# Designing an antibody against a DUF3781 protein

The starting design is an antibody Fv that sits across a helical stretch of its target, a DUF3781 domain-containing protein from Bacteroidota. All structures and binding outcomes here are computed, not measured.

Target sequence: METFDNEGVKHNWYKLTSSEYEGEKYKSEILDKICYSDLVYGRINKKLNQQLSKDQIEEMIITIIKETDSSGFNKKGKNIYITNNCRNVRLTINSYTNRIITADKLNNEQQTVNNVNMKQAK

Starting design: VH: EVQLVESGGGLVQPGGSLRLSCAASGFEVLYYIIHWVRQAPGKGLEWVASINAYARKTSYADSVKGRFTISADTSKNTAYLQMNSLRAEDTAVYYCARLDFFRTPTTISFVLLYWGQGTLVTVSS VL: DIQMTQSPSSLSASVGDRVTITCRASQSDDNNYVAWYQQKPGKAPKLLIYSDSNLHSGVPSRFSGSRSGTDFTLTISSLQPEDFATYYCQQDRGIYRPTFGQGTKVELK

A model of the two together, with the target as the first chain:
Amino acid sequence: METFDNEGVKHNWYKLTSSEYEGEKYKSEILDKICYSDLVYGRINKKLNQQLSKDQIEEMIITIIKETDSSGFNKKGKNIYITNNCRNVRLTINSYTNRIITADKLNNEQQTVNNVNMKQAK
Amino acid sequence: EVQLVESGGGLVQPGGSLRLSCAASGFEVLYYIIHWVRQAPGKGLEWVASINAYARKTSYADSVKGRFTISADTSKNTAYLQMNSLRAEDTAVYYCARLDFFRTPTTISFVLLYWGQGTLVTVSS
Amino acid sequence: DIQMTQSPSSLSASVGDRVTITCRASQSDDNNYVAWYQQKPGKAPKLLIYSDSNLHSGVPSRFSGSRSGTDFTLTISSLQPEDFATYYCQQDRGIYRPTFGQGTKVELK
């Protein structure tokens, strides 16, 4: 792609909006610093209803982060949410520690499942 | 567009060495697992080696361990297969391929989705 | 590692025939999914099916995959001229050490 300046010379560079700039900053930092607690692998498997190995989970997570457009990064409070519609997954990352907290399936048709067979105290 | 282009094949004598290159475009080799898969003339596919540059992990088929070394140069966006102590049975078309995954409602599966066109290595006197 | 044994090694068929190719895993594993690839002479393999039965984008619906225990099957319901090729199964559970079947060459009778 060619670029121009104001005198009609074509430009290849793009001017990022402030939200796109923040998303690229989050992506770069997370790719550099992401870390995994021992318990997160079980949580991710449970949330995604899978039996992936640690290596499979880590490769999937890095791929999702790398492929998610900057607009899919959204900081809310202390967490960064990374939403990838093509892969049907949302990742939750602690913005202070860069620790992955969980991964969730995206689903526009959610059924509420109430499993209320709880042990009653009394 | 994801593309992989192999190069470096050729004719080499037994005991010789050759380095294959897998030049990638449309993605960064740092973040994806690259595989080498070979196919001897008239034969099936045989996995050879893999590299995860991000995790700094390599794996080799038993038939090539100690003779072949897979590596990556992320600044050139290229993976390499250094082949030493070559034998007649190493004669094959060598493909590089990139791992990807698909998510269905019930499964996640990993496949070799993107392949180069291959480079021929001939080991003969 | 799981070994994948593919059969038959070759078959001859006519356009319009139903073709069935079987791949058997050496171990039973509910998380061991199979991918199927098509390869034409002089070309790299192409993905047809992932997760046993899911068609990759652009693959014609005459291709299907199924599983029964450790047996995985690729079926071509009505063979077309462009389907004469070699077909490979591959277990897709591992990310570092894929295992391919030996291949099945489908030839014109």
């Amino acid at each position: 792609m060619e670029t121009f300046d104001n005198e009609g010379v074509k430009h290849n560079w793009y001017k990022l909006t402030s939200s796109e700039y923040e998303g690229e900053k989050y992506k770069s930092e997370i790719l550099d610093k992401i870390c995994y607690s021992d318990l997160v692998y079980g949580r991710i498997n449970k949330k995604l209803n899978q039996q992936l190995s640690k290596d499979q989970i880590e490769e999937m997570i890095i791929t999702i982060i790398k492929e998610t457009d900057s607009s899919g990064f959204n900081k809310k409070g202390k967490n960064i949410y990374i939403t990838n519609n093509c892969r049907n997954v949302r990742l939750t990352i602690n913005s202070y520690t860069n620790r992955i907290i969980t991964a969730d399936k995206l689903n526009n048709e959610q059924q509420t499942v109430n499993n209320v067979n709880m042990k009653q105290a009394k | 567009e994801v593309q992989l282009v192999e190069s470096g094949g050729g004719l080499v004598q037994p005991g010789g060495s050759l380095r294959l290159s897998c030049a990638a475009s449309g993605f960064e080799v740092l973040y994806y697992i690259i595989h080498w898969v070979r196919q001897a003339p008239g034969k099936g596919l045989e996995w050879v080696a893999s590299i995860n540059a991000y995790a700094r992990k390599t794996s080799y088929a038993d038939s090539v361990k100690g003779r072949f070394t897979i590596s990556a140069d992320t600044s050139k966006n290229t993976a390499y297969l250094q082949m030493n102590s070559l034998r007649a049975e190493d004669t094959a078309v060598y493909y590089c391929a990139r791992l990807d995954f698909f998510r269905t409602p019930t499964t996640i599966s990993f496949v070799l989705l993107y392949w180069g066109q291959g480079t021929l290595v001939t080991v003969s006197s | 590692d799981i070994q994948m044994t593919q059969s038959p090694s070759s078959l001859s068929a006519s356009v319009g025939d139903r073709v069935t190719i079987t791949c058997r895993a050496s171990q039973s594993d509910d998380n061991n999914y199979v991918a199927w690839y098509q390869q034409k002479p002089g070309k790299a393999p192409k993905l047809l099916i992932y997760s046993d039965s899911n068609l990759h984008s652009g693959v014609p619906s005459r291709f299907s995959g199924s599983r029964s225990g450790t047996d995985f099957t690729l079926t071509i319901s009505s063979l077309q001229p462009e389907d004469f090729a070699t077909y490979y199964c591959q277990q897709d559970r591992g990310i570092y050490r894929p295992t391919f079947g030996q291949g099945t060459k489908v030839e014109l009778k």

Numbering is sequential along each chain. Binder residues are marked HC (heavy chain) or LC (light chain); unmarked residues belong to the target.

HC CDR1 and CDR2 line the helix running from Asp55 to Glu67. HC CDR3 reaches both that helix and the loops bearing Gln50 and Arg87, while LC CDR3 rests near Asp55 and Gln56. Each candidate is built on, and compared with, the best design so far, called the template.

## Candidate 1

The change is phenylalanine in place of HC Ile108, which lies against Gln50 and Leu52 and hydrogen-bonds to Gln50 through the backbone. Would you keep it or drop it?

Prediction: Drop it; modelled binding suffers badly. No reliable pose emerges. The rigid ring may be too bulky for this spot.

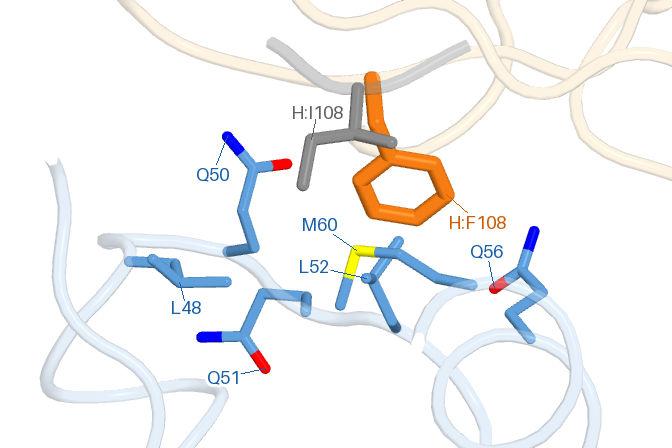
Phenylalanine (orange) in place of HC Ile108 (gray), overlaid on the template's pose near target Gln50 and Leu52 (blue). In every panel, a dashed line is a polar contact in that particular model; some don't hold up in repeat predictions, and the text doesn't count them.

## Candidate 2

Histidine goes in place of HC Asp100, which forms a salt bridge with Arg87 but sits near the like-charged Glu67. Which binds more tightly, candidate or template?

Prediction: The template, by a wide computed margin. The binder adopts a different pose, with HC His100 against Asp5 and Asn6. The Arg87 bridge probably matters more than any repulsion from Glu67.

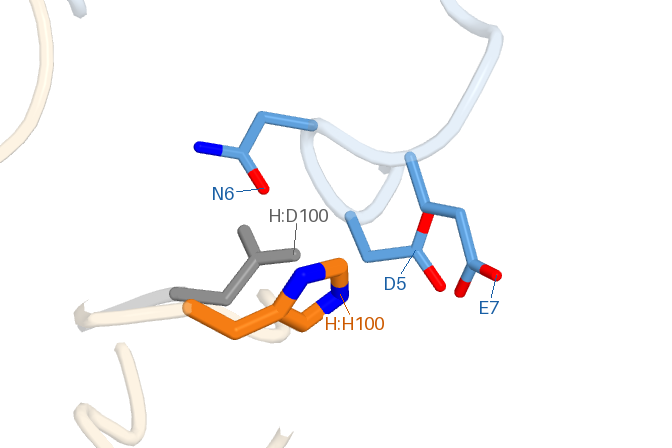
Histidine in place of HC Asp100, with the old binder overlaid on the new pose near Asp5, Asn6 and Glu7.

## Candidate 3

This candidate has leucine in place of HC Phe101 and histidine in place of HC Phe110. The first ring nestles among Met60, Thr63, Ile64 and Arg87; the second leans on Gln56. Which way does affinity move?

Prediction: Downward; it likely drops sharply. The model cannot place the binder with confidence. Lost nonpolar contact is a plausible cause, though either change could be responsible.

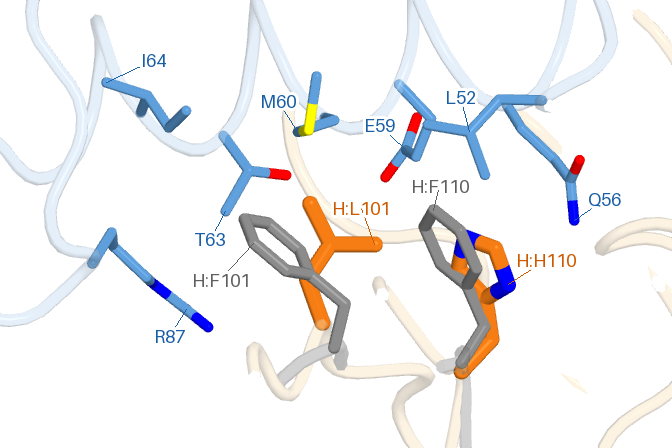
Leucine at HC 101 and histidine at HC 110, overlaid on the template's pose near Gln56, Met60 and Ile64.

## Candidate 4

Leucine again goes in place of HC Phe101, beside Met60 and Ile64, now with methionine in place of HC Phe110, beside Gln56. True or false: binding changes very little.

Prediction: False; it is expected to deteriorate greatly. Again there is no dependable pose. Keeping both positions nonpolar is not enough, which suggests that at least one needs a ring's size or shape.

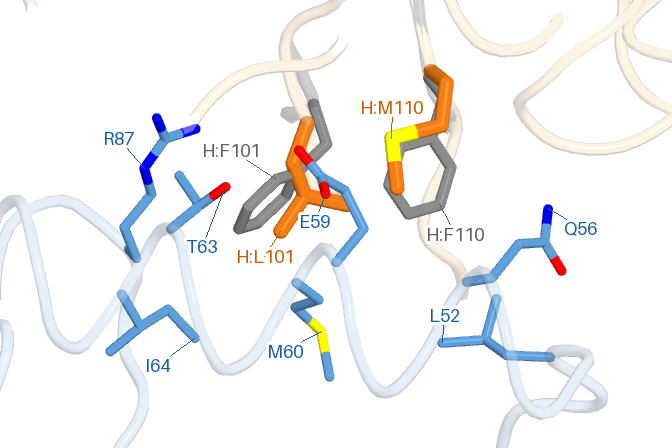
Leucine at HC 101 and methionine at HC 110, overlaid on the template's pose near Gln56, Met60 and Ile64.

## Candidate 5

The changes are arginine in place of HC Tyr31, which contacts Leu31, Ile62 and Lys66, and tyrosine in place of HC Thr107, which only grazes Gln50. True or false: they strengthen binding.

Prediction: False; modelled binding gets much weaker. The pose becomes uncertain. Arginine may be ill suited to a nonpolar patch bordered by lysine, but the added tyrosine could also interfere.

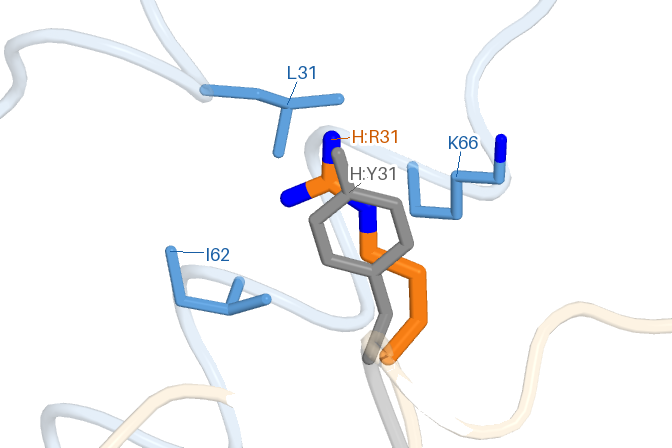
Arginine in place of HC Tyr31, overlaid on the template's pose near Leu31, Ile62 and Lys66.

## Candidate 6

Arginine goes in place of HC Lys57, the salt-bridge partner of Asp55. Might this candidate bind more poorly?

Prediction: No; it is expected to bind far better, and becomes the template. HC Arg57 keeps the same bridge, so the contacts alone do not explain the gain. Its flat guanidinium group may hydrogen-bond to the carboxylate more effectively than lysine's amine.

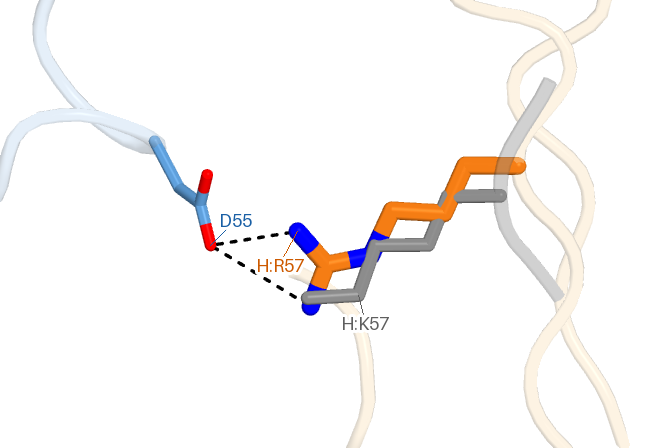
Arginine in place of HC Lys57, beside Asp55.

## Candidate 7

Here lysine stands in place of HC Ile108, which touches Gln50 and Leu52, and threonine in place of LC Ile95, which touches Asp55, Gln56 and Glu59. Keep them or drop them?

Prediction: Drop them; computed binding suffers heavily. No convincing pose is found. Both changes make a packing side chain more polar, and their effects cannot be separated.

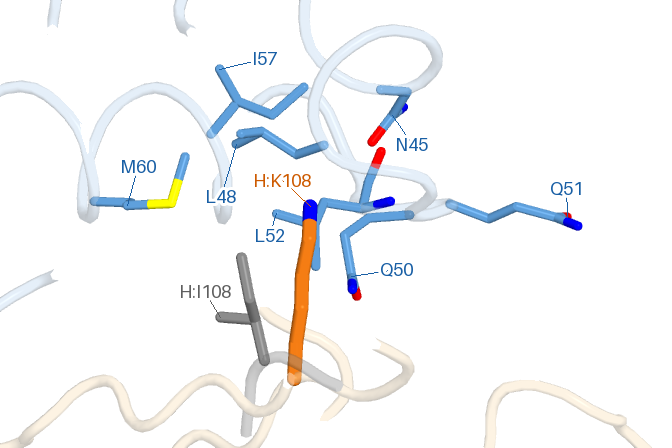
Lysine in place of HC Ile108, overlaid on the template's pose near Leu48, Gln50, Leu52 and Met60.

## Candidate 8

The change is serine in place of LC Arg93, which just brushes Gln51 and Gln56. Does the candidate or the template bind more tightly?

Prediction: The template is expected to, by far. The candidate has no trustworthy pose, a result that such faint contacts do not explain.

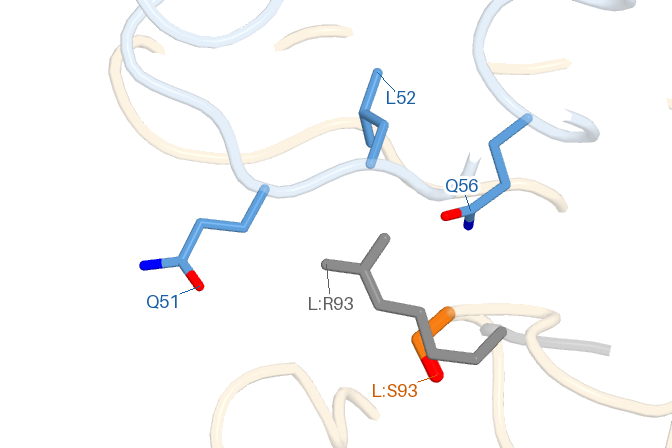
Serine in place of LC Arg93, overlaid on the template's pose near Gln51, Leu52 and Gln56.

## Candidate 9

Arginine goes in place of HC Ala55, which has no steady target contact, and asparagine in place of LC Arg93, at the fringe of Gln51 and Gln56. In which direction does affinity shift?

Prediction: Upward; it likely rises, and both changes join HC Arg57 in the template. HC Arg55 lies against Glu58 and forms a salt bridge with it, while LC Asn93 makes no lasting contact. HC Asn52 loses its hydrogen bond to Glu59, and HC Tyr54 its packing against Leu31.

The new bridge is a plausible source of the gain, but neither change is tested alone. LC 93 evidently need not be arginine in this setting.

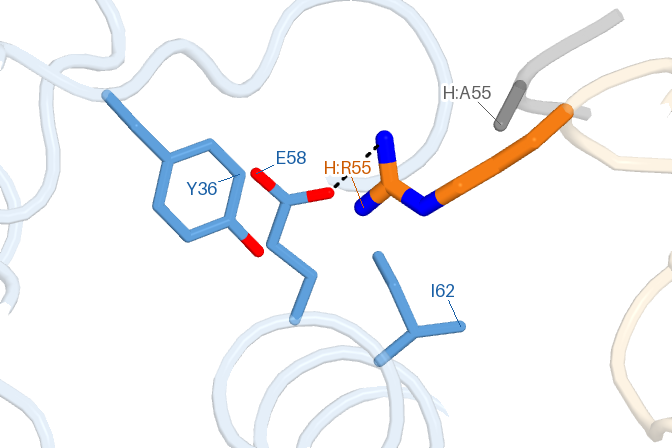
Arginine in place of HC Ala55, with Tyr36, Glu58 and Ile62.

## Candidate 10

This candidate has lysine in place of HC Arg55, the partner of Glu58, and leucine in place of HC Arg103, which touches Val89 and the like-charged Lys105. True or false: binding changes very little.

Prediction: True; modelled binding is about the same, so the template stays. The pose shifts, HC Lys55 preserves the bridge, HC Leu103 still meets Val89, and HC Tyr54 regains Leu31. Removing the repulsion from Lys105 brings no net benefit here, although the changes could offset each other.

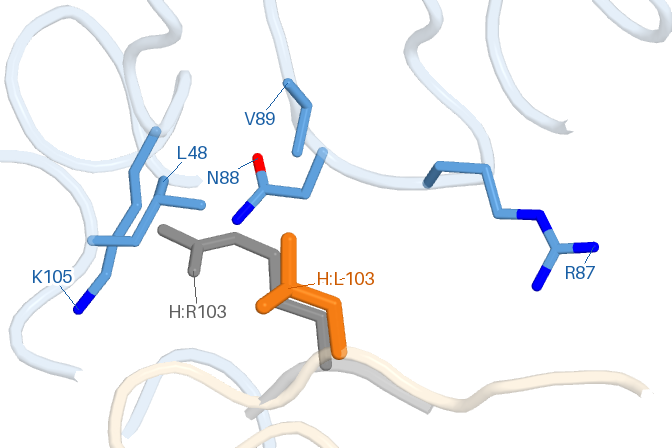
Leucine in place of HC Arg103, with Arg87, Val89 and Lys105.

## Candidate 11

The changes are leucine in place of HC Phe110, now resting on Gln56 and Glu59, and methionine in place of LC Tyr50, a framework residue without steady target contact. True or false: they strengthen binding.

Prediction: False; binding is expected to weaken greatly. The model settles on no clear pose. Leucine may cover the helix less well, or the tyrosine may support neighbouring loops.

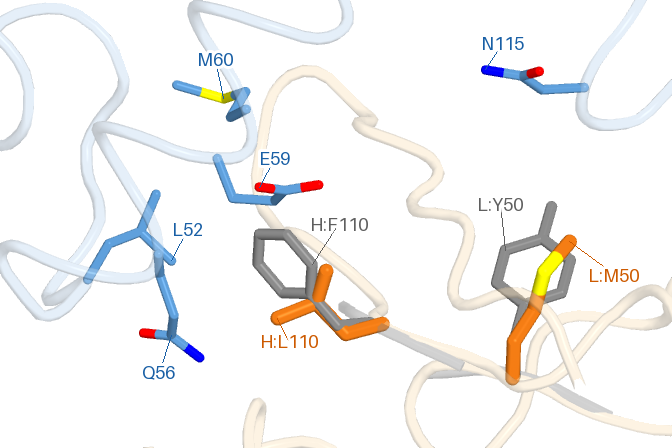
Leucine at HC 110 and methionine at LC 50, overlaid on the template's pose with Gln56, Glu59 and Asn115.

## Candidate 12

Aspartate goes in place of HC Tyr32, which lies along Lys66 and hydrogen-bonds to Glu67. Might this candidate bind more poorly?

Prediction: Yes, poorer binding is expected. HC Asp32 gains a salt bridge with Lys66, but loses the Glu67 bond and sits near the negative Glu59. Those costs appear to outweigh the bridge.

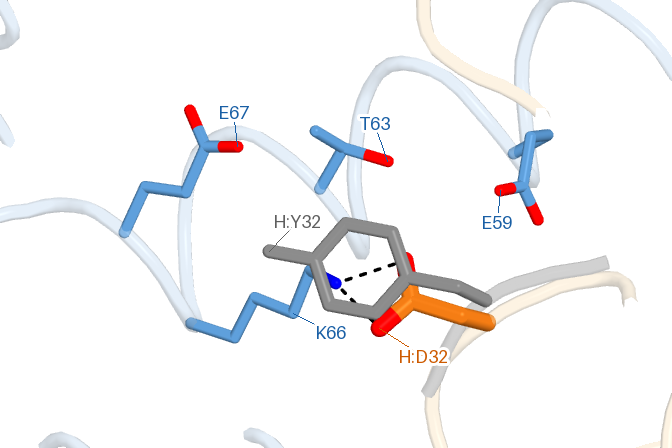
Aspartate in place of HC Tyr32, with Glu59, Thr63, Lys66 and Glu67.

## Candidate 13

The change is asparagine in place of HC Phe101, which sits among Met60, Thr63 and Ile64 and meets Arg87 through packing and a backbone hydrogen bond. Would you keep it?

Prediction: Drop it; modelled binding suffers severely. No credible pose remains. This lone change suggests that the patch needs a large nonpolar side chain, and the leucine candidates are consistent with a preference for a ring.

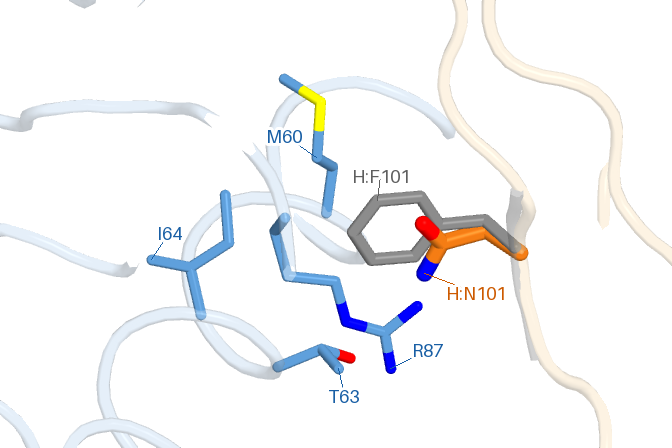
Asparagine in place of HC Phe101, overlaid on the template's pose near Met60, Thr63, Ile64 and Arg87.

## Candidate 14

Asparagine goes in place of HC Thr106 and valine in place of HC Ile108. Both old residues make backbone hydrogen bonds to Gln50, and the isoleucine also packs against Gln50, Leu52 and Met60. Which binds more tightly, candidate or template?

Prediction: Neither; they look equivalent in the model, and the template stays. In a shifted pose, HC Asn106 only skims Asn49 and Gln50, while HC Thr107 picks up a backbone bond to Gln50. HC Val108 keeps its Gln50 and Leu52 contacts but loses Met60, and HC Arg103 leaves Val89 and Lys105. Valine probably fits because it is compact and branched like isoleucine.

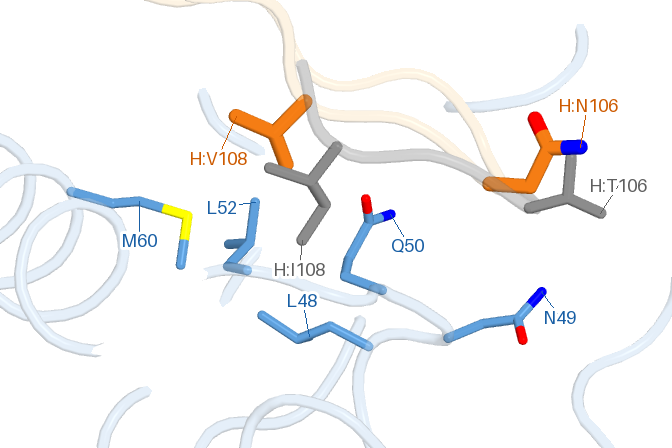
Valine in place of HC Ile108 and asparagine in place of HC Thr106, with Asn49, Gln50, Leu52 and Met60.

## The resulting design

Candidate 9 is the best overall, carrying HC Arg55, HC Arg57 and LC Asn93. Its interface is modelled with confidence, and it is predicted to bind far better than the starting design.

Final sequence: VH: EVQLVESGGGLVQPGGSLRLSCAASGFEVLYYIIHWVRQAPGKGLEWVASINAYRRRTSYADSVKGRFTISADTSKNTAYLQMNSLRAEDTAVYYCARLDFFRTPTTISFVLLYWGQGTLVTVSS VL: DIQMTQSPSSLSASVGDRVTITCRASQSDDNNYVAWYQQKPGKAPKLLIYSDSNLHSGVPSRFSGSRSGTDFTLTISSLQPEDFATYYCQQDNGIYRPTFGQGTKVELK

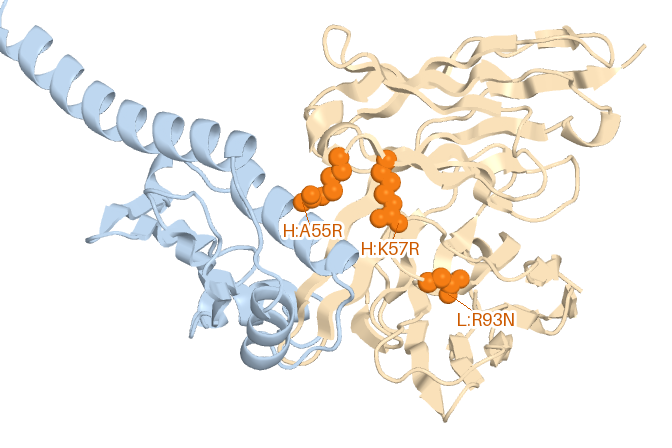
The final complex, with the target pale blue, the binder pale orange and the changed side chains as orange spheres.

## What this target wants

The predictions favor positive side chains facing the acidic start of the helix: arginine at HC 57 for Asp55, and probably arginine or lysine at HC 55 for Glu58. They also favor aspartate at HC 100 for Arg87, and tyrosine at HC 32 for Lys66 and Glu67.

For packing, they favor phenylalanine at HC 101 against Met60 and Ile64, and isoleucine or valine at HC 108 beside Leu52, with backbone bonds to Gln50. HC Tyr31, HC Phe110 and LC Ile95 seem worth retaining, although each is changed only alongside another residue. HC 103 and HC 106 appear more flexible.

The predictions argue against a bulky ring at HC 108, a small polar residue at HC 101, histidine at HC 100, negative charge at HC 32 and, for unclear reasons, serine at LC 93.